Interviewer: Which surface does this 84-residue minibinder cover on its target, a bacterial YcgL domain-containing protein?

The target sequence is: MRLDIYRRPESDGKYSYLAVPEAKNIPEEATNTDWQIEARAVEVEDDASELPDFDINNLSGQIAEKGYAMTSVLH

The starting binder is: SPFVRKALRLFREGPSIVQVRLPVGNFNMYIILRKDEDPRKVIVNVFLSNKNEYLKLSATVPAEEAERVAEEFVSIFKAYALSQ

Here is the predicted structure of the unmutated complex.
Amino acid sequence: MRLDIYRRPESDGKYSYLAVPEAKNIPEEATNTDWQIEARAVEVEDDASELPDFDINNLSGQIAEKGYAMTSVLH
Amino acid sequence: SPFVRKALRLFREGPSIVQVRLPVGNFNMYIILRKDEDPRKVIVNVFLSNKNEYLKLSATVPAEEAERVAEEFVSIFKAYALSQ
């Protein structure tokens, strides 16, 4: 599958990431945050479980549930 | 290796980032190829992960070196994963 990756700065000096399927808009529930493009046309396997470069877990599960995936904030 | 060649083939098809996965022992190994700001260079990331561990090798190299560097990183992480 192909994804577009967006980033936003977090208060701890890190970034969180948003992965959206190619040709889809940023979800309306996420548009109140200033997302910047990080990468376009990211090619991953359709059953991919994570995006290590972007700290995203449960990738296919998040996309199936809500149509996009975000960085896990757990630590 | 067929794993590294797959990643390179997909990367030459145009995407800005390619990620492919290979299970090794109780780990998942990921090759990630990424375009650099310098169009003659490639960022080579190789990850090895499971529930307990998360390891990364990374280098920015000339595009003609990407296969050799990816093979080297994969070899290092294969040896580590199989020794666990």

Designer: It covers an acidic stretch of strand and loop, roughly from target E38 to F54. The binder's first strand pairs with the backbone of target E43, while its other strands face mainly the loop carrying E50, P52 and D53. All the structures and binding effects here are computed, not measured.

Interviewer: Would Y30W make the binder better?

Designer: Probably not; it is predicted to be worse. Y30, on the binder's second strand, hydrogen-bonds to target E50 and rests against E50 and P52. The mutant cannot be placed reliably on the target, so its contacts are unknown. Tryptophan's bulk or lack of a hydroxyl may be responsible. The starting design remains the incumbent, meaning the best so far.

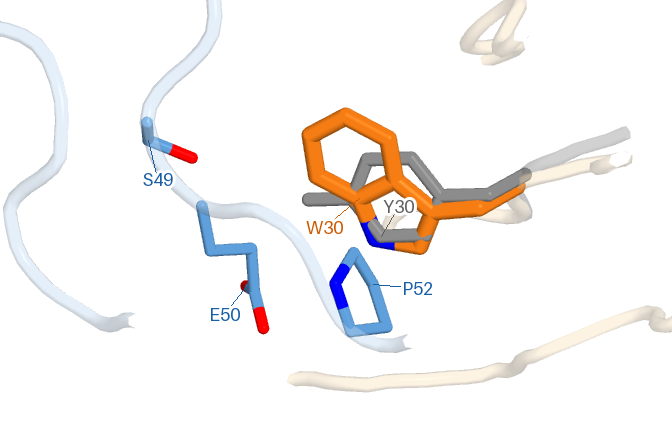
Y30W near target S49, E50 and P52, with the old side chain gray, the new one orange and target residues blue. The close-ups each come from a single predicted structure, whose polar contacts are dashed; the description keeps to bonds found in a majority of the models.

Interviewer: Does Y54R weaken or strengthen the grip?

Designer: It strengthens the predicted grip, and this mutant becomes the incumbent. On the binder's fourth strand, tyrosine touches target P52 and hydrogen-bonds to its backbone. Arginine still touches P52, but forms salt bridges with target E50 and D55 and a hydrogen bond with N57. A long, positive side chain seems to suit this acidic loop.

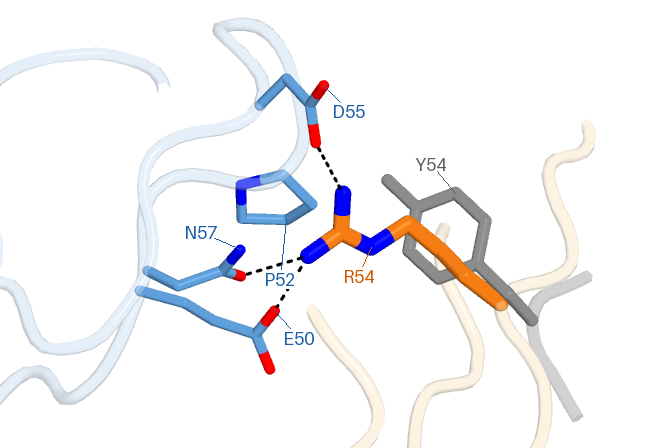
Y54R with target E50, P52, D55 and N57.

Interviewer: Does F47Y do anything to binding at all?

Designer: Yes, it strengthens modelled binding and is carried forward. Either ring on the binder's third strand lies against target P52 and D53, but tyrosine's hydroxyl adds a hydrogen bond to D53. That apparently outweighs the loss of a salt bridge between binder K56 and the same aspartate.

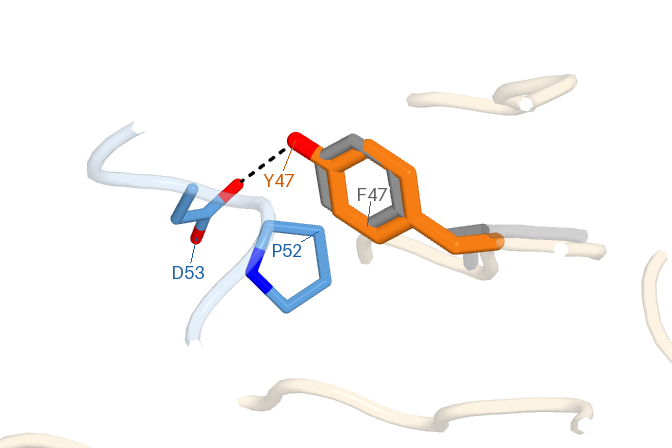
F47Y beside target P52 and D53.

Interviewer: Would S49I be an improvement?

Designer: Probably, yes; the prediction is better, and I49 joins the incumbent. This third-strand position trades a hydrogen bond to target E50 for nonpolar contact with P52, plausibly a better use of the proline ring. Elsewhere, binder S16 gains a backbone hydrogen bond with target A41, while binder I32 loses touch with D53 and R54 loses its bond to N57.

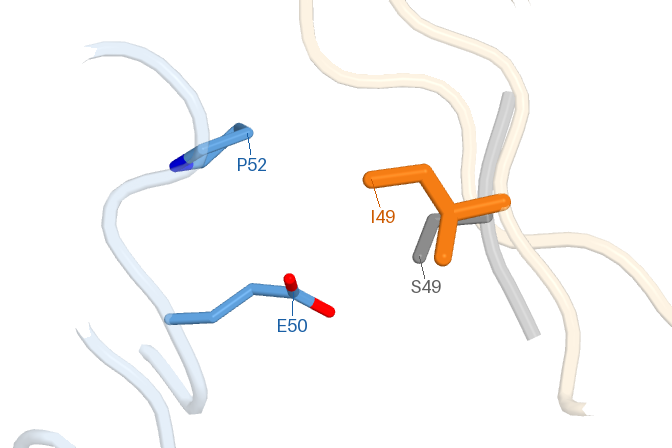
S49I alongside target E50 and P52.

Interviewer: Does R34E loosen or tighten the binder's hold?

Designer: It is predicted to loosen it, so R34 stays. From the binder's second strand, arginine makes a salt bridge with target E38 and a hydrogen bond to its backbone. Glutamate gives up both and brings a negative charge near target D53, which probably repels it.

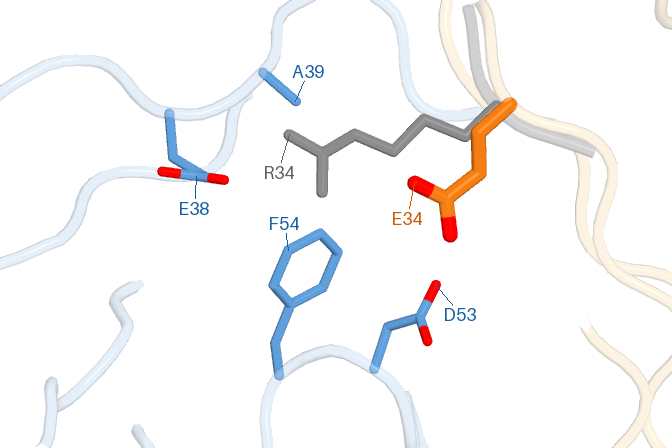
R34E among target E38, A39, D53 and F54.

Interviewer: Does R34P have any effect?

Designer: Yes, computed binding is far weaker, and the mutation is dropped. No trustworthy bound arrangement emerges to compare with arginine's hold on target E38. Proline lacks both the charge and a backbone amide hydrogen, so it may disrupt the binder's strand as well.

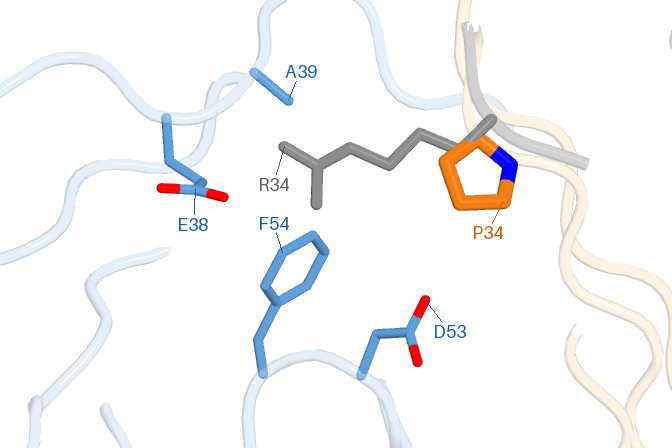
R34P with target E38, A39, D53 and F54.

Interviewer: Would I17M make a better binder?

Designer: Probably not; the prediction is about the same, and I17 stays. This first-strand isoleucine nestles against target A39, V42 and F54. Methionine exchanges A39 for D53 and keeps the backbone bond with target E43. Binder V18 also gains contact with E43, and binder R34 with F54, without a clear net benefit.

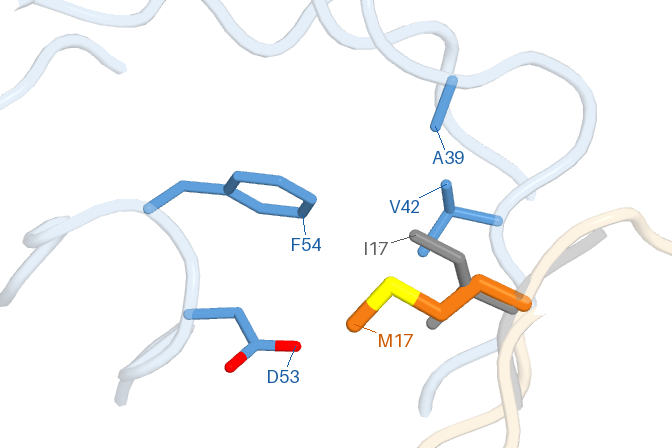
I17M near target A39, V42, D53 and F54.

Interviewer: Is the grip weaker or stronger with I49K?

Designer: Neither; the modelled grip is essentially unchanged, and the incumbent keeps I49. Lysine preserves the contact with target P52 and adds contact and a salt bridge with E50, but binder R54 loses its own bridge to E50, so the changes may cancel. Binder Y30 also loses a hydrogen bond to target S49, while binder I32 regains contact with D53.

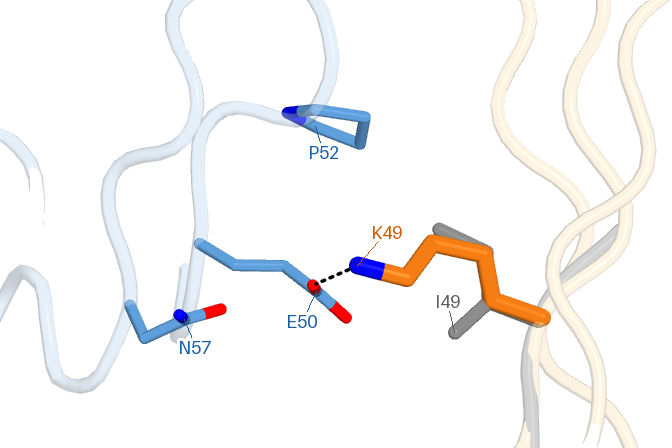
I49K beside target E50, P52 and N57.

Interviewer: Does V20R change binding at all?

Designer: Yes, it is expected to strengthen it, and this mutant becomes the incumbent. Valine on the binder's first strand only grazes target E45. Arginine lies along that glutamate and forms a salt bridge, so reach and complementary charge probably explain the gain. Binder I32 also comes back into contact with target D53.

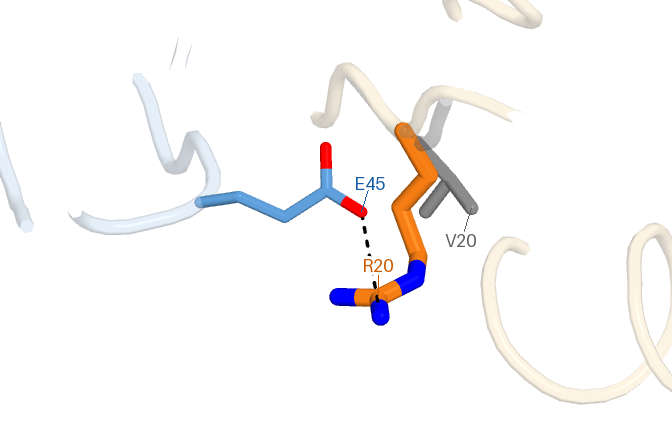
V20R next to target E45.

Interviewer: Would R54L improve on that?

Designer: Probably not; it is predicted to be worse, so R54 is retained. Arginine bridges to target E50 and touches P52, whereas leucine finds no lasting contact. Binder R34 also loses its bond to the backbone of target E38. A new salt bridge from binder R21 to target D47 and contact from binder I49 to E50 apparently fail to compensate.

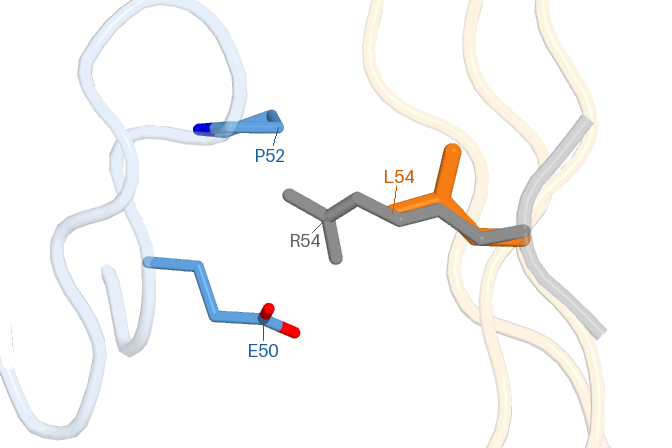
R54L with target E50 and P52.

Interviewer: And does R54V weaken or strengthen the hold?

Designer: It greatly weakens the predicted hold and is not kept. Valine, short and uncharged, likewise loses target E50 and P52. Binder R34 again loses its backbone bond to E38, and binder R20 no longer lies along E45. Losing arginine's reach and charge is a likely cause, though the contacts don't fully explain the size of the drop.

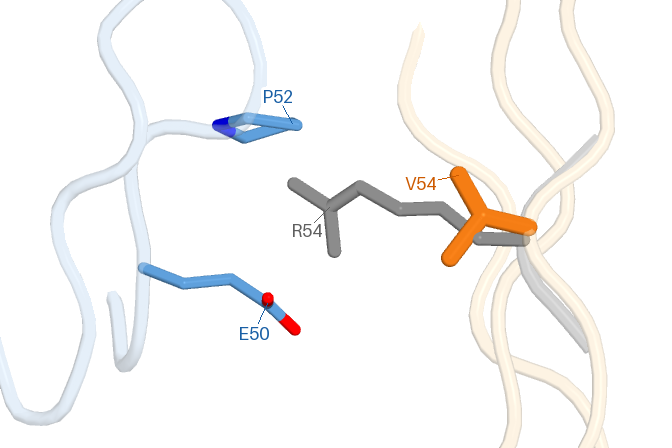
R54V near target E50 and P52.

Interviewer: With R20 now in the binder, does R34E do anything?

Designer: Yes, computed binding is far weaker than the incumbent's, so R34 remains. The salt bridge and hydrogen bond to target E38 again give way to a like charge near D53. This time binder N45, on the third strand, also loses its hydrogen bond to D53, which may add to the penalty.

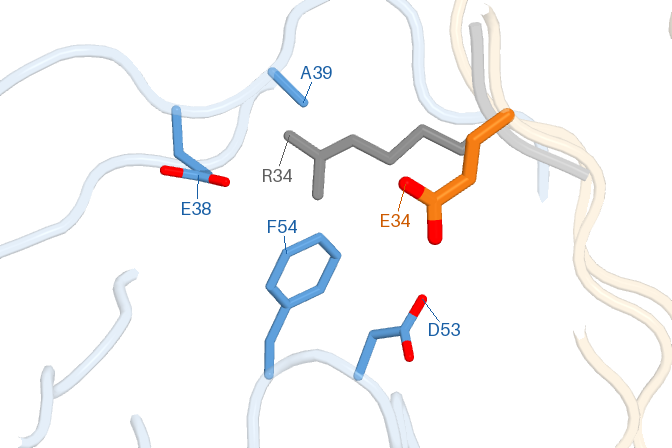
R34E alongside target E38, A39, D53 and F54.

Interviewer: Would R21D help the binder?

Designer: Probably not; it looks worse in the prediction, and R21 stays. This first-strand position keeps its backbone hydrogen bond to target E45, but aspartate sits near the negative E45 and D47, suggesting repulsion. Binder I49 gains contact with target E50, yet binder S16 and Y30 lose their bonds to A41 and E50, respectively, and R20 stops resting against E45.

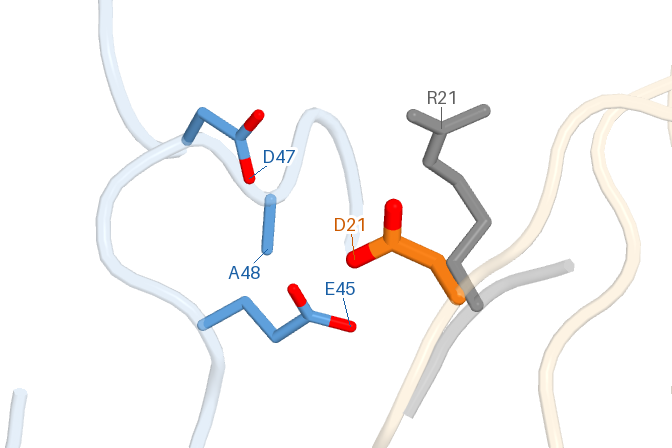
R21D among target E45, D47 and A48.

Interviewer: In the present incumbent, does I17M loosen or tighten the grip?

Designer: Neither; the expected grip is about the same, so isoleucine is kept. Methionine again swaps target A39 for D53 while retaining V42, F54 and the backbone pairing with E43. Binder Q19 loses contact with target V44. The patch seems to accept either hydrophobic side chain.

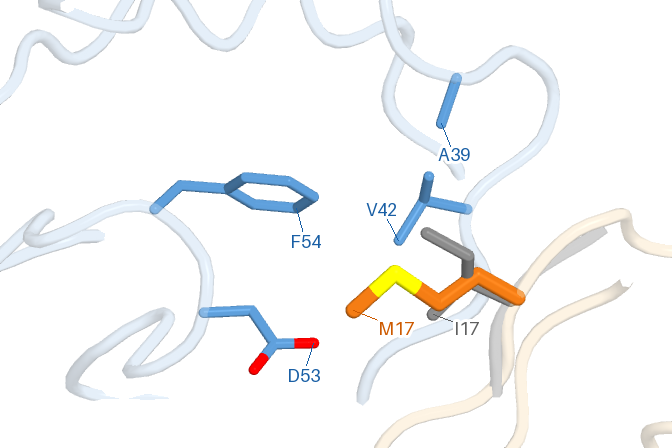
I17M with target A39, V42, D53 and F54.

Interviewer: Does I32H make any difference?

Designer: Yes, it sharply weakens modelled binding and is set aside. Isoleucine on the binder's second strand touches target D53. Histidine touches both D53 and F54, while binder Q19 loses contact with target V44. These contacts don't explain so large a loss, though partly burying a polar ring could be costly.

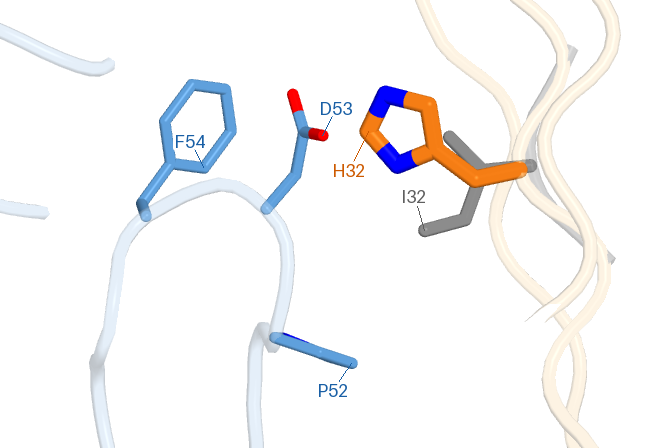
I32H beside target P52, D53 and F54.

Interviewer: Would the binder be better with Q19A?

Designer: Probably not; it is predicted to be far worse, and Q19 stays. This first-strand glutamine fits against target V44 and L51 and hydrogen-bonds to the backbone of E50, apparently tying strand to loop. Alanine keeps only the backbone pairing with E43. Binder S16, Y30 and R34 also lose hydrogen bonds to target A41, E50 and E38, respectively. New salt bridges from binder R21 to D47 and R34 to D53, plus R34's contact with F54, seem insufficient to compensate.

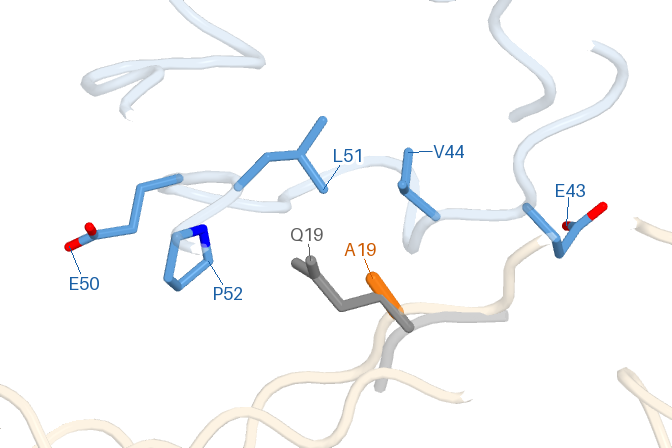
Q19A among target E43, V44, E50, L51 and P52.

Interviewer: Does R34H weaken or strengthen binding?

Designer: It weakens predicted binding, and the incumbent stands. Arginine's salt bridge and hydrogen bond to target E38 disappear, and histidine makes no consistent contact in their place. Being shorter and mostly uncharged, it probably cannot do the same job.

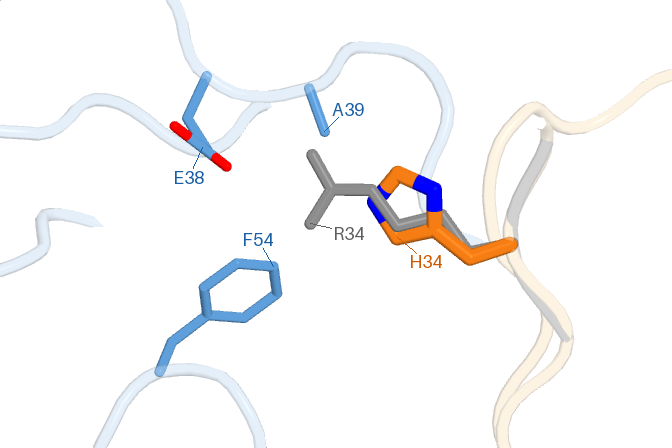
R34H near target E38, A39 and F54.

Interviewer: Which design comes out best overall?

Designer: The one carrying V20R, F47Y, S49I and Y54R. It is predicted to bind far better than the start, and its interface is modelled with confidence.

Its sequence is: SPFVRKALRLFREGPSIVQRRLPVGNFNMYIILRKDEDPRKVIVNVYLINKNERLKLSATVPAEEAERVAEEFVSIFKAYALSQ

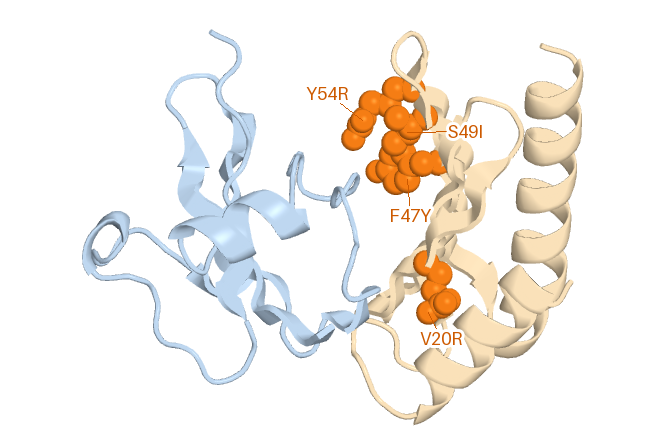
The whole final complex, with the target pale blue, the binder pale orange and side chains that differ from the start as orange spheres.

Interviewer: So what does this target want from a binder?

Designer: The predictions favor a paired strand with well-placed positive charges around it. Binder I17 and Q19 pair with the backbone of target E43. Position 17 takes a hydrophobic side chain, isoleucine or methionine, while 19 benefits from glutamine's reach and hydrogen bonding. Arginines at binder 20, 34 and 54 meet target E45, E38 and E50, respectively.

Around target P52 and D53, the predictions favor tyrosines at binder 30 and 47, combining ring contact with hydrogen bonds, and isoleucine at 32, with N45 also bonding to D53. Position 49 does best with a side chain that reaches P52, whether isoleucine or lysine, so extra positive charge is not automatically a gain. They argue against acidic residues at binder 21 or 34, proline or histidine at 34, tryptophan at 30, histidine at 32, alanine at 19, and leucine or valine at 54.